# Binding a resolvase HTH domain-containing protein from Methanobacteriaceae

Target sequence: MISLGSGSLLKDDNTVKEEIYVNKPLSFSRIMELLEEYPHLKKITIPTSLFARISPKYLQALEELGVTVVSIEKKGRPKKYSEKDTHKVHDLLKSGYSPREISENLDIPLKTVYYLKKSPLKPGRKNKYTTDTVNEVKNLYKQGVSAKDISSKLDIPLRTVYSLLKR

Starting binder: SEEELSEEEREEMKKNLPKLMDKLFAILANGDGDDDPEELEEEFEKLEGSMHGMDPEQLQNMSKFMEAIIELNQ

This is the structural model for those sequences.
Amino acid sequence: MISLGSGSLLKDDNTVKEEIYVNKPLSFSRIMELLEEYPHLKKITIPTSLFARISPKYLQALEELGVTVVSIEKKGRPKKYSEKDTHKVHDLLKSGYSPREISENLDIPLKTVYYLKKSPLKPGRKNKYTTDTVNEVKNLYKQGVSAKDISSKLDIPLRTVYSLLKR
Amino acid sequence: SEEELSEEEREEMKKNLPKLMDKLFAILANGDGDDDPEELEEEFEKLEGSMHGMDPEQLQNMSKFMEAIIELNQ
Repeated sequence: MISLGSGSLLKDDNTVKEEIYVNKPLSFSRIMELLEEYPHLKKITIPTSLFARISPKYLQALEELGVTVVSIEKKGRPKKYSEKDTHKVHDLLKSGYSPREISENLDIPLKTVYYLKKSPLKPGRKNKYTTDTVNEVKNLYKQGVSAKDISSKLDIPLRTVYSLLKR
Repeated sequence: SEEELSEEEREEMKKNLPKLMDKLFAILANGDGDDDPEELEEEFEKLEGSMHGMDPEQLQNMSKFMEAIIELNQ
């Protein structure tokens, strides 16, 4: 069976393109470049994380031109948000922050905060260690307590003690 | 149904483009957008230097976008 590779591109004809995908922020300058390059543009598809950051004025202005901006979830790009991001969201929720506040603090779209809130945490010890615990490990180390003794005293795996000291 | 810009409207936009750009820069510089100020300045310099050399069709869409932003700022 022959798998057809990507076709050779003899010519990009931007003058007929009505739909494009953009994986960059839609700033004023970027939009002006797109309007110059694609005179018949009708639709911009953009990842949800970048869509949430677009100025509402730009969206409304583009709609008046007949250009629709549509968000997509990460269909062609694997995870932008890691297990670490999921843990950060869960930790801030436990600390009493609202999803909107989390969105602003982590620079993550509000919809993504809700998505990560629903995601299960993977097994691990990262959520057990607050800033207070990290400071306590660092303080004991500064006092001359070995990492091995810190591990025993606080009931934290030795590997984790070294990781916390690097924070 | 709404008509596209007439030839007379296009000619007037070219004439008023520098005034349009001054108004727009003030709006964007004071806005809450995520635009980089240096990127804004570069784009406006580019537009200033090239506006007489652009094809009318390219200029039409760009001008419509700029005018829409000004109108929405009211």

All structures and binding effects described here are computed, and none has been measured.

## Helices 2 and 3 against the target's helical face

The first mutant changes the binder's E to P at position 39 and A to E at position 68. E39 hydrogen-bonds through its backbone to the target's S29, and A68 rests on the target's A61. The pair is predicted to destabilize the complex. P39 makes no lasting contact, the binder's nearby D35 loses its hydrogen bonds, and E68 sits beside the target's E64. Proline's missing amide hydrogen and the like charges could both contribute.

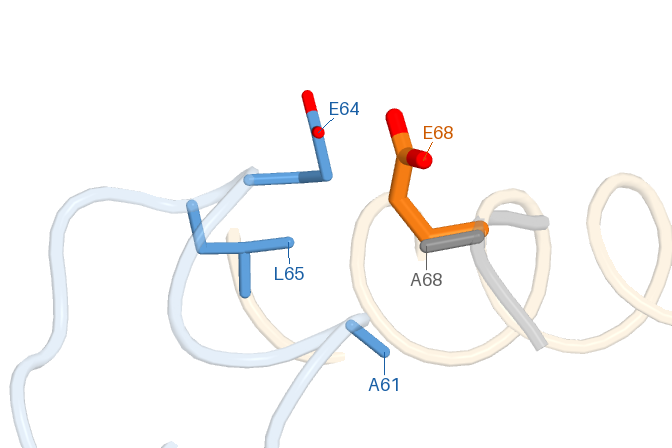
A to E at position 68 near target A61, E64 and L65, with the old side chain gray, the new one orange and target residues blue. Throughout, dashed lines are the polar contacts of just the one model drawn; some don't hold up in repeat predictions, and the text doesn't count them.

Returning to the start, the next mutant changes S to H at position 1, K to S at 64, M to L at 66 and I to L at 69. S1 is free, K64 touches target L65, M66 touches target F28 and M32, and I69 touches target F28 and Y58. It ranks worse. S64 nearly lets go, L66 keeps its partners, and L69 adds target K57 and A61. The leucines may fit less well despite remaining hydrophobic.

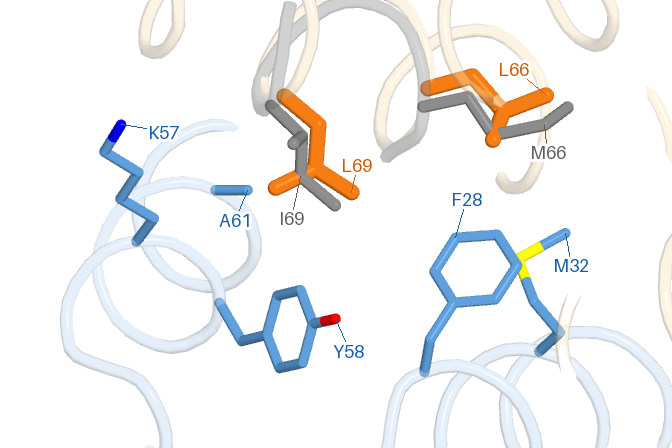
I to L at position 69 and M to L at 66, with target F28, M32, K57, Y58 and A61.

Next come E to D at position 39, beside target S29, and L to F at 72, where leucine lies on target Q60 and A61. The ranking holds steady, and the start remains the running best. D39 only grazes S29, so that hydrogen bond appears dispensable, while F72 finds room against target P56, K57 and Q60.

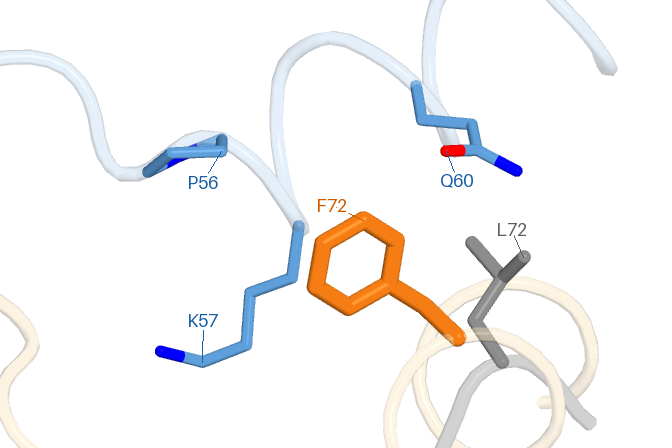
L to F at position 72 with target P56, K57 and Q60, the old binder overlaid on the new pose.

D to G at position 35 accompanies E to A at 43. D35 hydrogen-bonds to target Y58 and the backbone of F28, while E43 lies on target S29 and M32, near the like-charged E33. Predicted stability is about unchanged, and neither mutation is kept. The binder shifts, G35 loses contact, and A43 touches target F28 and S29. Relief of repulsion might offset the lost bonds.

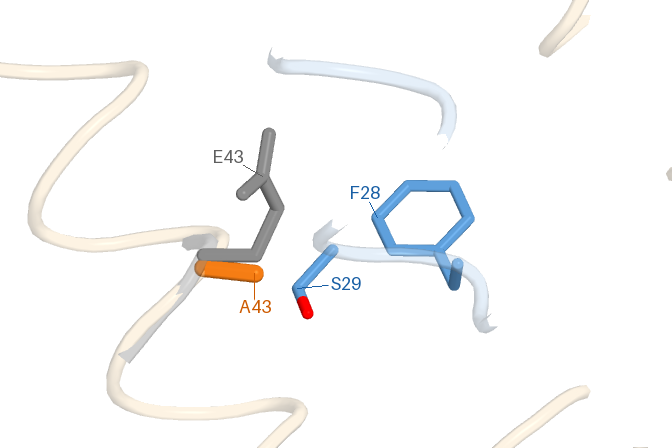
E to A at position 43 with target F28 and S29, the old binder overlaid on the new pose.

Another mutant changes E to S at position 43, M to N at 62, I to V at 69 and L to Q at 72. On the target, these residues cover S29 and M32, M32 and E36, F28 and Y58, and Q60 and A61, respectively. A less stable complex is predicted. S43 and Q72 form hydrogen bonds to target S29 and E64, but N62 loses target E36 and V69 loses target F28. The new bonds probably cannot repay the thinner packing.

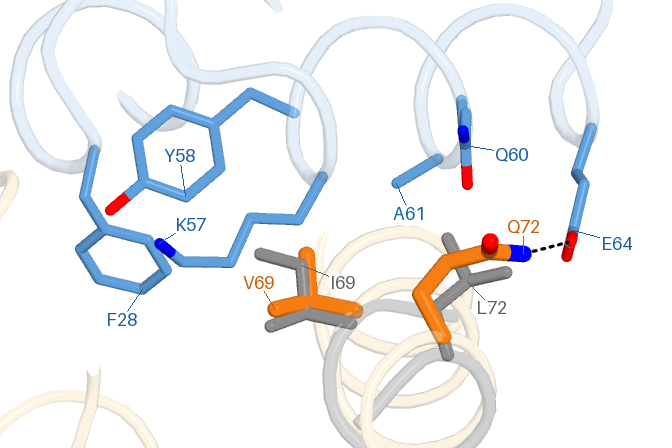
L to Q at position 72 and I to V at 69, with target F28, K57, Y58, Q60, A61 and E64.

## The hydrophobic patch and its rim

The binder's F65 nestles among target F28, I31, M32, L35, Y58, A61, L62 and L65. F to Y at position 65 is combined with L to W at 40 and I to A at 69, both on target F28, and L to R at 72, on target Q60 and A61. This mutant ranks far worse, and no reliable binding arrangement emerges. Burying a hydroxyl in a nonpolar pocket is a plausible cost, though added bulk at 40 or lost bulk at 69 could also matter.

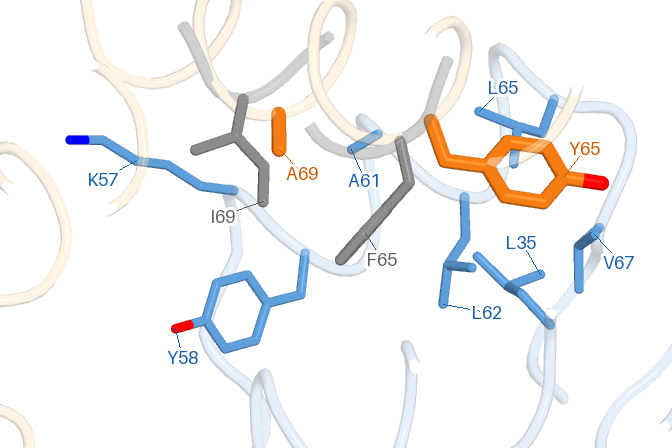
F to Y at position 65 and I to A at 69, overlaid on the earlier pose, with target L35, K57, Y58, A61, L62, L65 and V67.

The following mutant changes L to F at position 47, which touches target M32, and E to R at 71, which faces target E64. It is predicted to stabilize the complex and becomes the running best. F47 stays on M32, and R71 forms a salt bridge with E64. Turning repulsion into attraction is a likely benefit, and an aromatic ring suits methionine, but their shares cannot be separated.

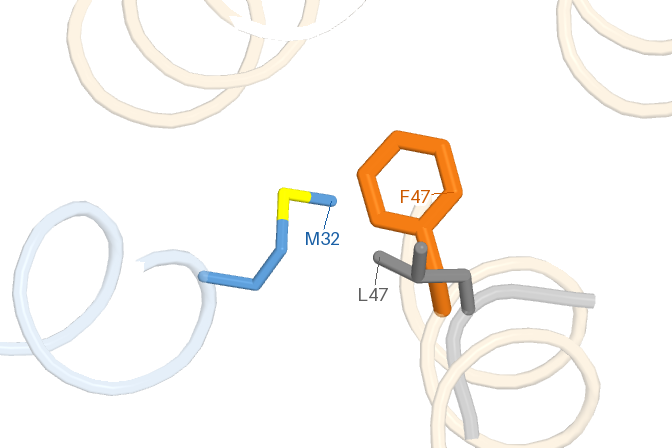
L to F at position 47 with target M32, the old binder overlaid on the new pose.

Onto this design go L to H at position 24, M to Y at 66, A to L at 68 and L to R at 72. L24 and M66 touch target F28, with M66 also on M32, while A68 and L72 share target A61, with L72 also on Q60. The ranking falls sharply, and the binder's placement becomes uncertain. Larger or more polar side chains may disrupt the patch, though no single cause is identifiable.

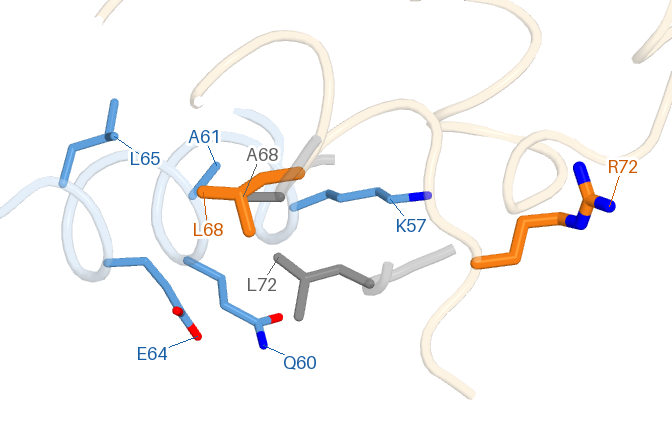
A to L at position 68 and L to R at 72, with target K57, Q60, A61, E64 and L65.

## The edge near target P39 and the binder's first helix

The next mutant changes S to H at position 1, F to L at 44, M to Y at 54 and E to R at 57. S1 is free, F44 touches target F28, M54 grazes target E36, and E57 hydrogen-bonds to target H40. It ranks better, and all four mutations join the running best. H1 stays free, L44 keeps F28, and Y54 lies against E36. R57 rests on target P39 and H40 and hydrogen-bonds to the backbone of P39, while the binder's Q58 and N61 gain packing. Fuller coverage of this edge probably helps.

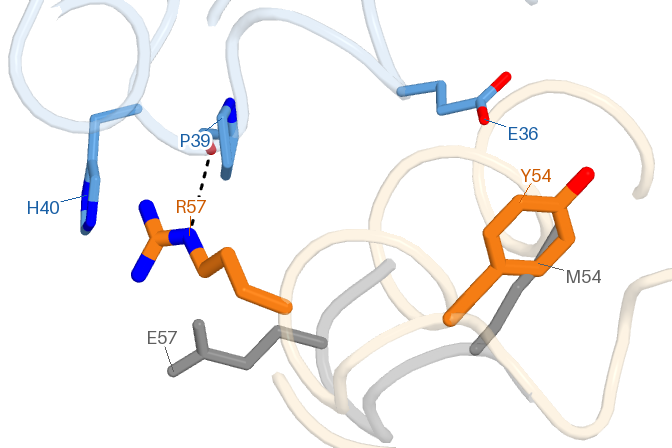
E to R at position 57 and M to Y at 54 with target E36, P39 and H40, the old binder overlaid on the new pose.

E to M at position 3 and L to Y at 24 alter residues that have no lasting target contact in the running best. The prediction is a strongly destabilized complex. Neither new residue engages the target, yet the binder shifts, its L28 leaves target F28 and Y58, and its D32 loses a hydrogen bond to target S55. The effect may be indirect, through the packing of helix 1.

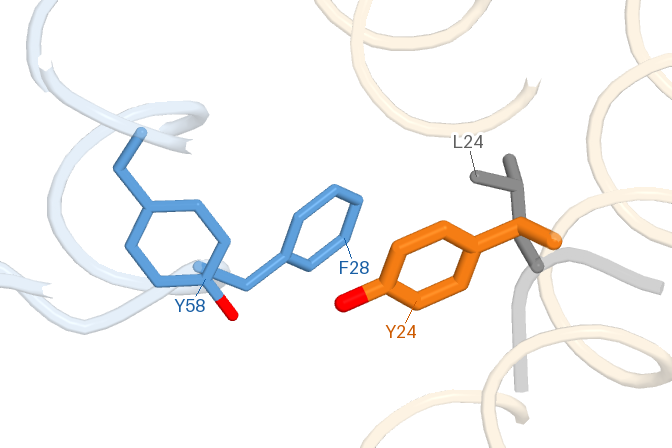
L to Y at position 24, with target F28 and Y58.

Another combination is A to S at position 29, D to T at 35, Q to R at 58 and M to L at 66. A29 is off the interface, D35 grips target S27, F28 and Y58, Q58 meets target E36 and P39, and M66 covers target F28 and M32. It ranks much worse. R58 and L66 keep those partners, but T35 retains only a bond to Y58, and the binder's K46 loses its salt bridge to target E36. Since glycine at 35 was tolerated in another combination, branched threonine may distort the loop.

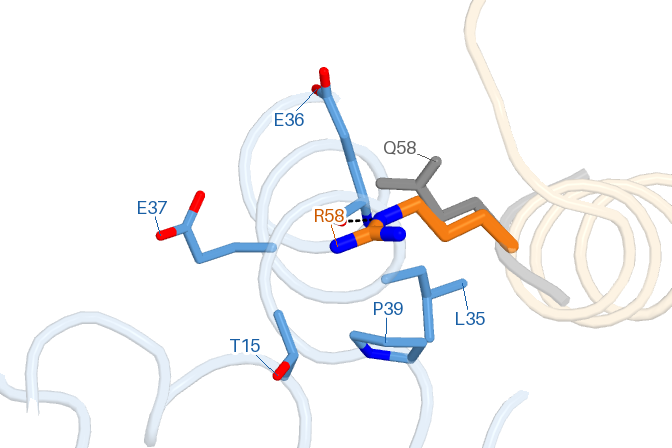
Q to R at position 58, with target T15, L35, E36, E37 and P39.

## The pocket and the surface around target F28 and M32

F to M at position 65, in the hydrophobic pocket, is paired with L to Q at 72, which touches target K57, Q60 and A61. No clear change in stability is predicted, and the running best stands. M65 reaches nearly the same pocket residues, and Q72 hydrogen-bonds to the backbone of K57. A flexible nonpolar chain can apparently replace the ring.

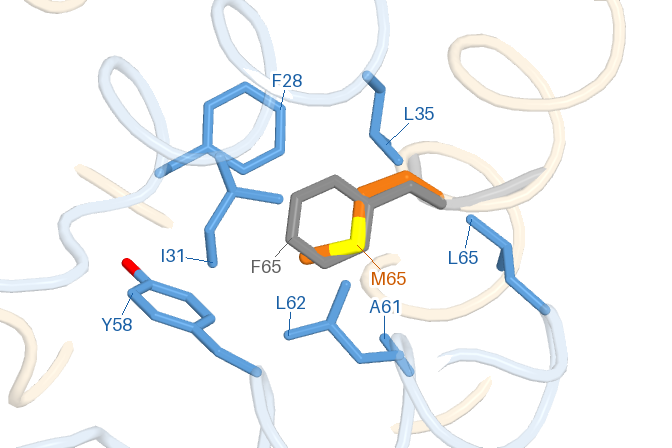
F to M at position 65, with target F28, I31, L35, Y58, A61, L62 and L65.

Next are L to I at position 28, E to P at 39, E to K at 43 and L to F at 44. L28 touches target F28 and Y58, E39 bonds to target S29, E43 lies near target E33, and L44 touches target F28. Together they are predicted to destabilize the complex. K43 gains a salt bridge to E33 and F44 keeps F28, but I28 loses Y58 and P39 loses contact. As with the earlier proline, the binder's D35 stops bonding to Y58, suggesting a disturbed loop.

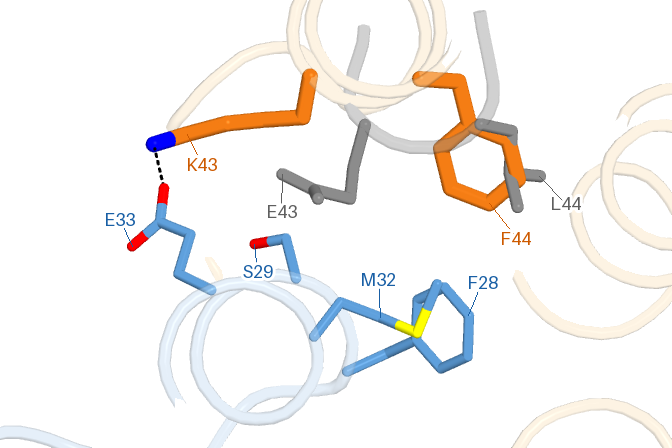
E to K at position 43 and L to F at 44, with target F28, S29, M32 and E33.

A further mutant changes A to M at position 29, D to T at 35, Y to W at 54 and M to F at 62. A29 is off the interface, D35 holds target S27, F28 and Y58, Y54 touches target E36, and M62 spans target M32, L35 and E36. It ranks far below the running best. F62 keeps its partners, but the binder shifts, M29 stays free, W54 only brushes E36, and T35 loses contact. Threonine is again a suspect, as is the added bulk.

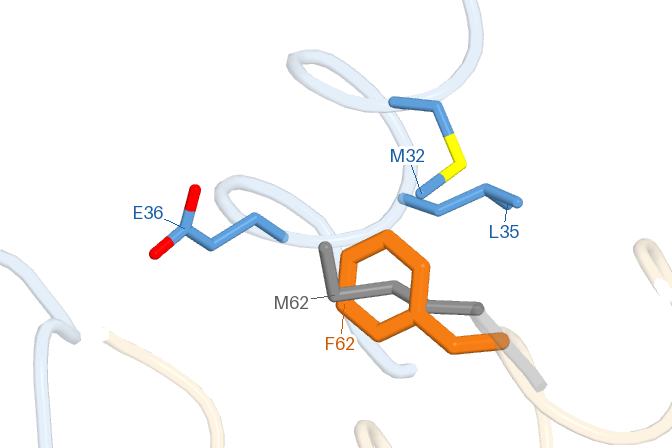
M to F at position 62, with target M32, L35 and E36.

E to A at position 43, which lies on target S29 and M32, is now joined by K to Q at 64, which touches target L65. The mutant ranks level with the running best and is not kept. A43 touches target F28 and S29, and Q64 scarcely reaches L65. Neither long side chain seems essential.

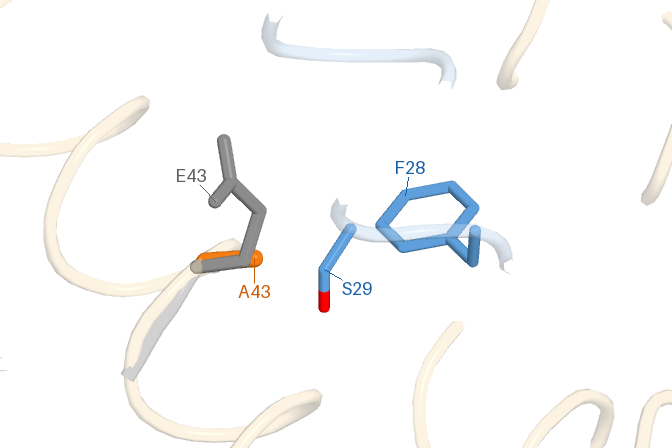
E to A at position 43 with target F28 and S29, the old binder overlaid on the new pose.

## What this target wants

The best design carries H1, L44, F47, Y54, R57 and R71. It ranks far better than the start, with a confidently predicted interface.

Final binder: HEEELSEEEREEMKKNLPKLMDKLFAILANGDGDDDPEELEEELEKFEGSMHGYDPRQLQNMSKFMEAIIRLNQ

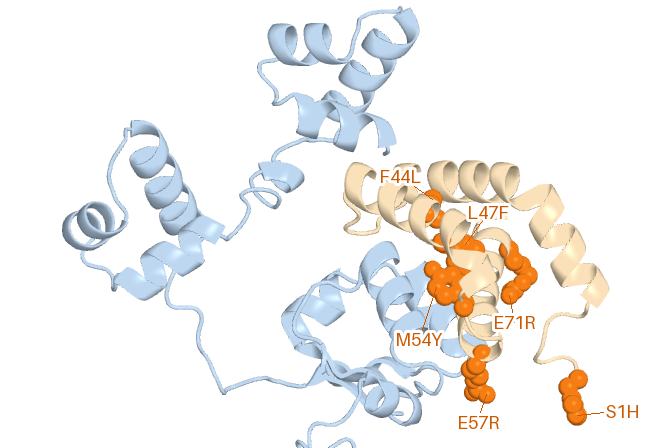
The final complex, with the target pale blue, the binder pale orange and side chains that differ from the start as orange spheres.

The predictions favor a nonpolar center, with F or M at binder position 65 filling the pocket and L28, L40, L44, F47, M62, M66 and I69 covering target F28, M32 and Y58. At the rim, they favor R71 opposite target E64, Y54 on target E36, and R57 along target P39 and H40. Binder positions 43 and 64 appear permissive, and 72 accepts L, F or Q.

The predictions disfavor mutants containing P at binder position 39, T at 35, H or Y at 24, R at 72, or replacements for M62, M66, A68 or I69. Each was tried alongside other mutations, so these are cautions about combinations, and individual blame remains uncertain.